The target is holo-[acyl-carrier-protein] synthase from Actinomycetes.

Target sequence: MTRLGVDVLGVDELSALLNRPWFRRFVYAEEEIATAADFGPTRAQEFLAGRFAGKEAVIKVLRLGVRAGVTPAQIAILRDPDGFPSVRLRGGAALRAAQLNIGAVHLSLAHKGNLVVAVAVATDAAEL

Starting nanobody, numbered sequentially along the chain: EVQLVESGGGLVQAGGSLRLSCVASGITKPPLMEAWYRQPPGNERDWVATIIRAWVRYADSVKGRFTVSRDNAKNTLYLQMNSLEPEDTATYYCWDHDNNIWGQGTLVTVSS

All structures and binding effects described here come from computation, not measurement.

What happens when the nanobody takes the mutations T50V and R57K? In CDR2, Thr50 grazes the target's Trp22, while Arg57 rests against Trp22 and Phe26. Predicted binding is essentially unchanged, and the starting design remains the parent sequence. Val50 is just as peripheral, and Lys57 keeps only the Phe26 contact, suggesting that another long, basic side chain can serve here.

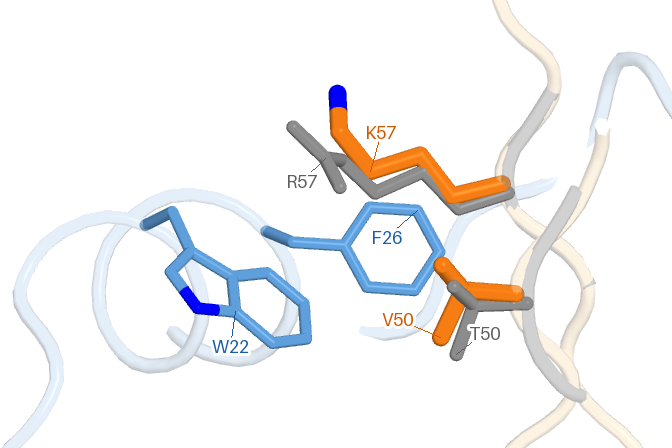
R57K and T50V near target Trp22 and Phe26, with old side chains in gray, new ones in orange and target residues in blue. Here and below, any dashes link polar atoms that lie close in one sampled model; the text follows the consensus of the predictions, so the two can differ.

How does a variant with M33Y and R53S fare? Met33 in CDR1 lies against target Leu17 and Trp22. Arg53 in CDR2 forms a salt bridge with target Asp7, hydrogen-bonds to the Val8 backbone and touches Phe52 and Glu56. The pair is expected to reduce affinity and is dropped. Tyr33 keeps methionine's partners, but Ser53 offers only a hydrogen bond to Glu56, so the loss of arginine's reach and charge is the likelier cause.

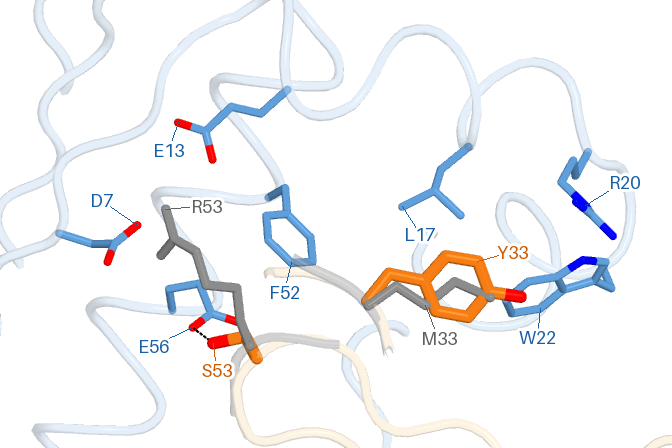
R53S and M33Y with target Asp7, Leu17, Trp22 and Glu56.

What do I52F and V56W do in CDR2? The binder's Ile52 sits against target Trp22 and Phe23, and its Val56 against Val66. Predicted binding is reduced. The new ring at 52 trades target Trp22 for Phe26, Val27 and Phe52, and Trp56 adds Arg67. However, the binder's Trp55 loses target Phe26, so the added bulk may disturb existing packing.

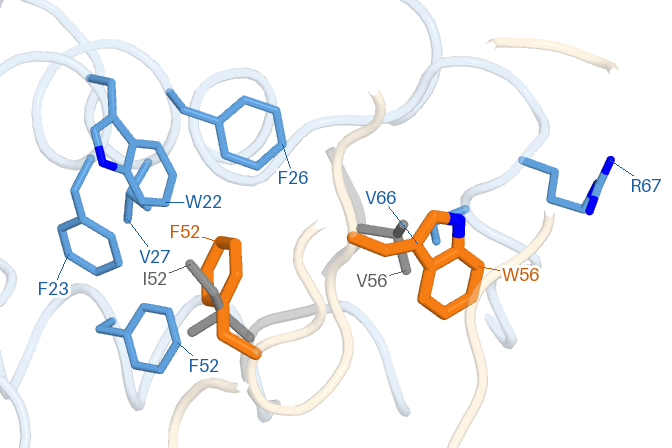
I52F and V56W among target Trp22, Phe23, Phe26, Val66 and Arg67.

What follows from R53W with R57F? These mutations replace the arginines that meet target Asp7 and the Trp22/Phe26 pair, respectively. Predicted binding is greatly reduced. The nanobody shifts, and although Phe57 keeps its aromatic partners, Trp53 ends up against target Ile59, Thr71 and Pro72. Losing the salt bridge and backbone hydrogen bond probably removes an anchor.

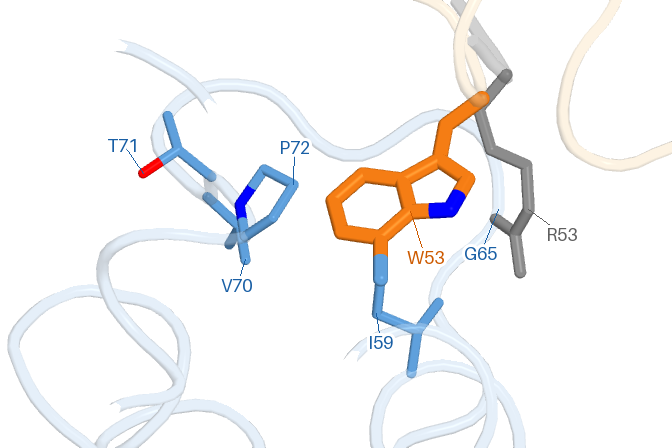
R53W near target Ile59, Thr71 and Pro72, with the old binder laid onto the new pose.

What is the effect of A54S and H97D? Ala54 touches target Ile59, while His97 in CDR3 only brushes Leu17 and Arg20. This variant is expected to enhance affinity and becomes the parent sequence. Ser54 keeps Ile59 and hydrogen-bonds to target Glu56, and Asp97 forms a salt bridge with Arg20. Each supplies a partner for a charged target residue, so either or both could account for the gain.

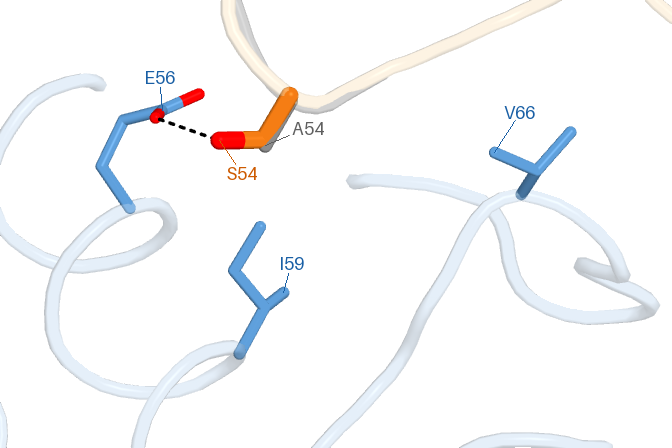
A54S beside target Glu56, Ile59 and Val66.

How does the interface respond to I52V and W55R? Ile52 touches target Trp22 and Phe23. Trp55 nestles among target Phe26, Phe52, Lys55, Ile59, Val70, Thr71, Pro72 and Ile75, and hydrogen-bonds to Glu56. Predicted binding is sharply reduced, and the nanobody can no longer be placed reliably. A flexible, charged arginine is probably a poor fit for this largely hydrophobic pocket, though the shorter Val52 may contribute.

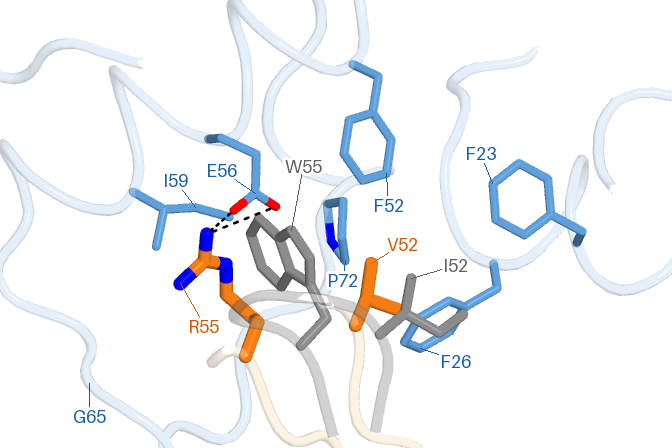
W55R and I52V with target Phe23, Phe26, Phe52, Glu56 and Ile59.

What about L32R together with S54K? In the parent, Leu32 of CDR1 lies on target Leu14 and Leu17, and Ser54 meets Glu56 and Ile59. The variant is expected to reduce affinity substantially. Arg32 gains a salt bridge with target Glu13 but leaves both leucines, and Lys54 finds no lasting partner. The new charge pairing apparently cannot repay the lost packing.

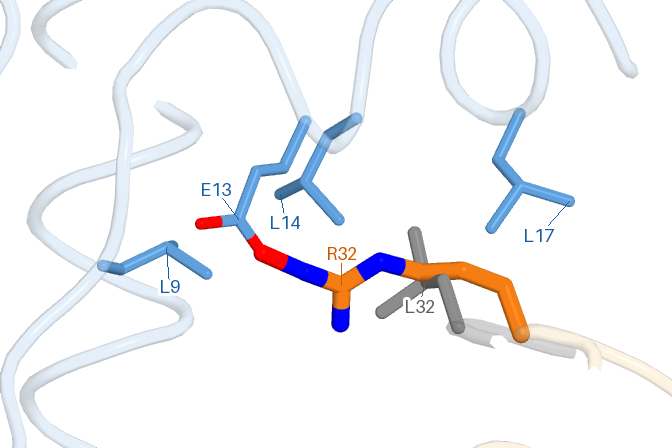
L32R near target Glu13, Leu14 and Leu17.

What comes of combining R53V and R57F? Arg53 now bridges to both Asp7 and Glu13 of the target, while Arg57 leans on Phe26. Predicted binding is greatly reduced, with no dependable binding arrangement emerging. Valine cannot supply arginine's polar contacts, a plausible cause, but Phe57 may share responsibility.

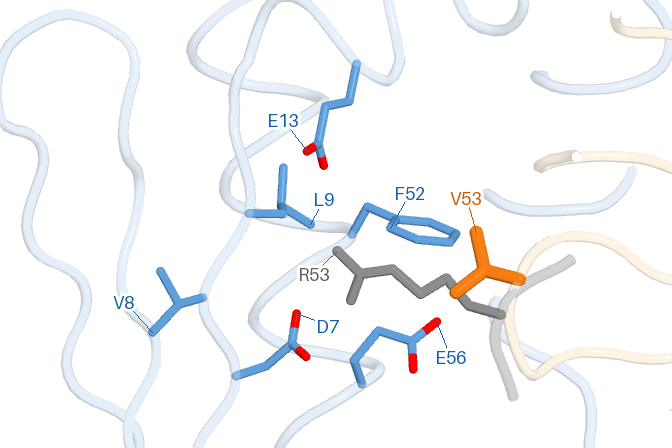
R53V with target Asp7, Val8, Glu13 and Glu56.

How do M33F and D97T affect the design? Met33 contacts target Leu17 and Trp22, and Asp97 pairs with Arg20. Together the mutations are expected to reduce affinity. Phe33 retains both neighbors, whereas Thr97 makes no stable contact, which points toward the missing salt bridge.

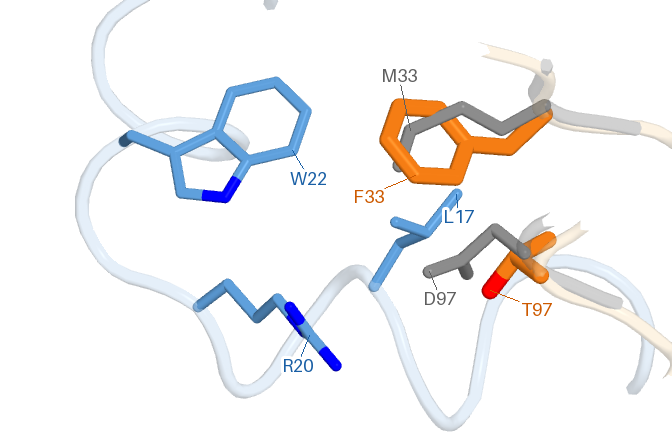
M33F and D97T near target Leu17, Arg20 and Trp22.

What happens with V56T and N100K? In the current parent, neither Val56 in CDR2 nor Asn100 in CDR3 touches the target consistently. Predicted binding is improved, and this variant becomes the parent sequence. Thr56 settles against target Val66, but Lys100 lies near the similarly charged Arg20, which would normally be unfavorable. The contacts do not fully explain the gain.

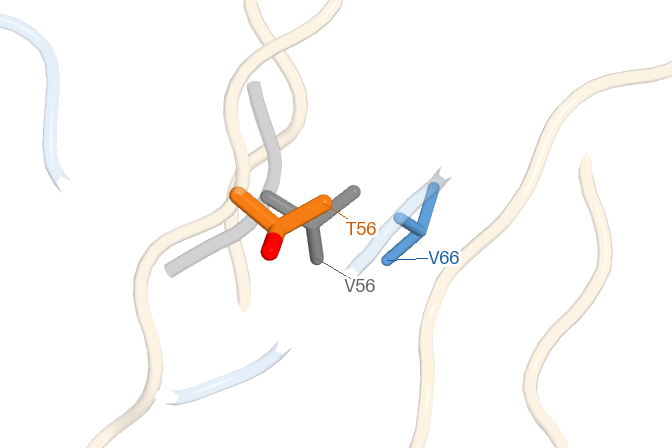
V56T beside target Val66.

What is the result of R53F with Y58F? Arg53 holds target Asp7, Glu13 and the Val8 backbone, while Tyr58 has no regular contact. Predicted binding is reduced. Phe58 stays uninvolved, and Phe53 lies against target Leu9, Leu14 and Phe52, while the binder's Leu32 and Met33 lose their leucine contacts. Hydrophobic packing at 53 seems a poor substitute for the polar network.

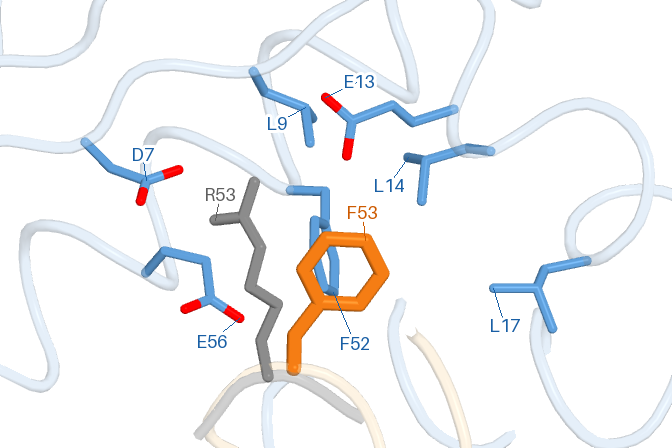
R53F among target Asp7, Leu9, Glu13, Leu14 and Phe52.

Where do L32F and T56V lead? Leu32 covers target Glu13, Leu14 and Leu17, and Thr56 touches Val66. Predicted binding is about the same, so the parent stays. Phe32 keeps those partners and adds target Phe52, while Val56 still meets Val66. Position 32 appears to accept a larger hydrophobic group, and the hydroxyl at 56 may be dispensable.

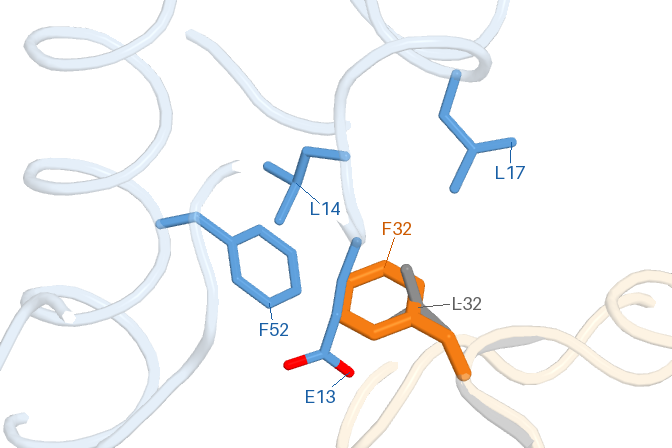
L32F with target Glu13, Leu14, Leu17 and Phe52.

What do S54Q and D97S bring? Ser54 hydrogen-bonds to target Glu56 beside Ile59, and Asp97 pairs with Arg20. This combination is expected to reduce affinity. Gln54 keeps only Ile59, and Ser97 loses hold of the target. Both polar links disappear, and a new salt bridge from the binder's Arg53 to Glu56 apparently does not compensate.

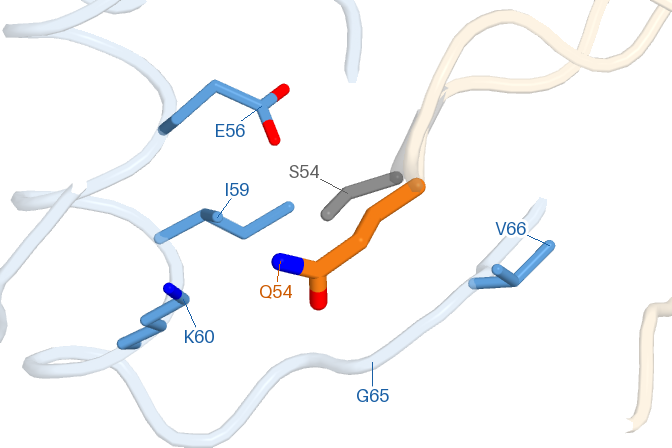
S54Q near target Glu56, Ile59 and Val66.

How does W55Y with R57F compare? Trp55 fills the hydrophobic pocket, and Arg57 lies against target Trp22 and Phe26. Predicted binding is strongly reduced. Tyr55 preserves the hydrogen bond to target Glu56 but misses Lys55, Val70, Thr71 and Ile75, suggesting that a single ring is too small. Phe57 keeps both partners, yet it appears in other sharply weakened variants and cannot be cleared.

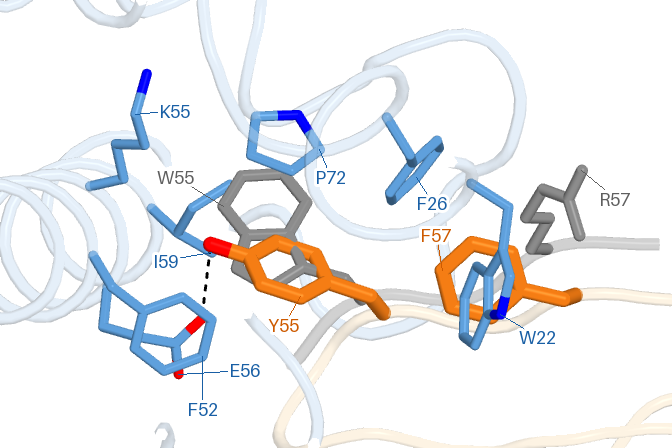
W55Y and R57F with target Trp22, Phe26, Glu56, Ile59 and Pro72.

What if R53Y accompanies W55I? Arg53 carries the salt bridges to target Asp7 and Glu13, and Trp55 occupies the pocket beside Glu56. A large reduction in affinity is expected. Tyr53 hydrogen-bonds to Glu13 but forms no salt bridge, while Ile55 reaches less of the pocket and cannot hydrogen-bond to Glu56. Both changes probably cost binding.

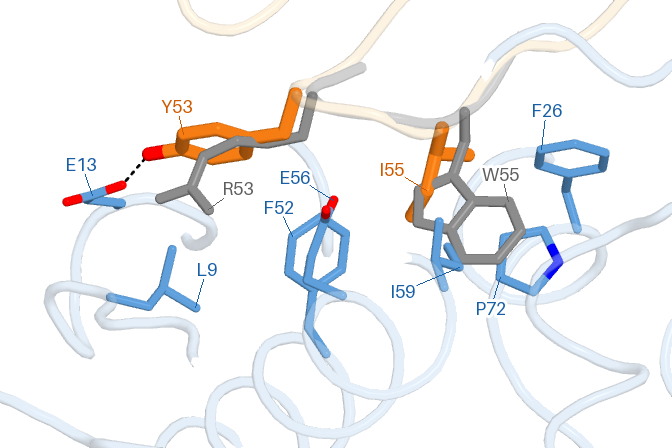
W55I and R53Y with target Glu13, Phe26, Phe52, Glu56 and Ile59.

How do S54I and T56I behave? Ser54 meets target Glu56 and Ile59, and Thr56 meets Val66. Predicted binding is effectively unchanged, and the parent is retained. Ile54 keeps Ile59, Ile56 skims target Phe26 and Val66, and the binder's Arg53 picks up a salt bridge to Glu56. Serine's hydrogen bond therefore seems replaceable, which hints that Asp97 matters more.

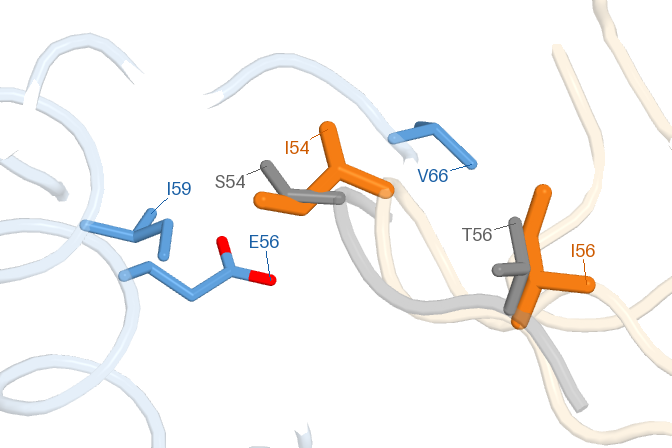
S54I and T56I near target Glu56, Ile59 and Val66.

What is the effect of L32Q and I52V? Leu32 touches target Glu13, Leu14 and Leu17, and Ile52 touches Trp22 and Phe23. Predicted binding is reduced. Gln32 keeps only Glu13 and Val52 only Phe23, so thinner hydrophobic coverage is the likely reason.

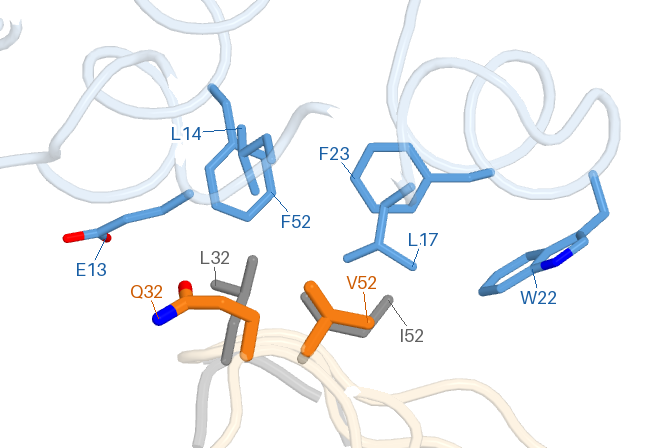
I52V and L32Q with target Glu13, Leu14, Leu17, Trp22 and Phe23.

The best design carries A54S, V56T, H97D and N100K. Its predicted binding is greatly improved over the start, with moderate confidence in the modelled interface.

Final sequence: EVQLVESGGGLVQAGGSLRLSCVASGITKPPLMEAWYRQPPGNERDWVATIIRSWTRYADSVKGRFTVSRDNAKNTLYLQMNSLEPEDTATYYCWDDDNKIWGQGTLVTVSS

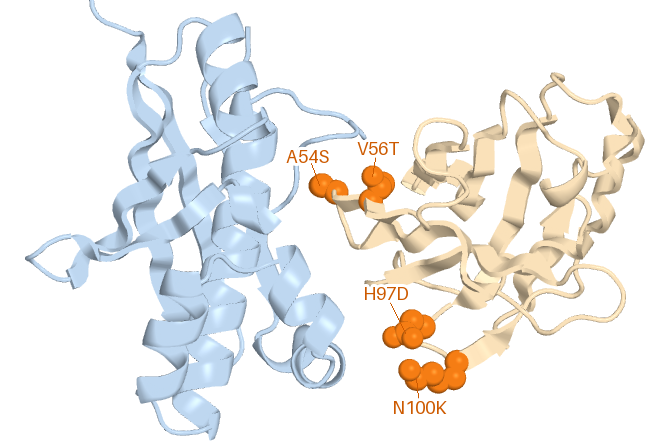
The final complex, with the target pale blue, the nanobody pale orange and side chains that differ from the start as orange spheres.

For this target, the predictions favor an interface centered on CDR2. Tryptophan at binder position 55 fills the hydrophobic pocket and hydrogen-bonds to target Glu56, while arginine at 53 engages Asp7, Glu13 and the Val8 backbone. Around them, the predictions favor leucine or phenylalanine at 32, methionine at 33 and isoleucine at 52 to cover the target's Leu14, Leu17, Trp22 and Phe23. They also favor arginine or lysine at 57, and aspartate at 97 opposite target Arg20. Binder positions 54 and 56 accept small polar or aliphatic residues, and the role of Lys100 remains unexplained.

Because the mutations came in pairs, individual contributions are inferred. With that caution, the predictions argue against replacing Arg53, Trp55 or Asp97, placing polar residues at 32, lysine at 54 or phenylalanine at 57, and enlarging 52 and 56 together.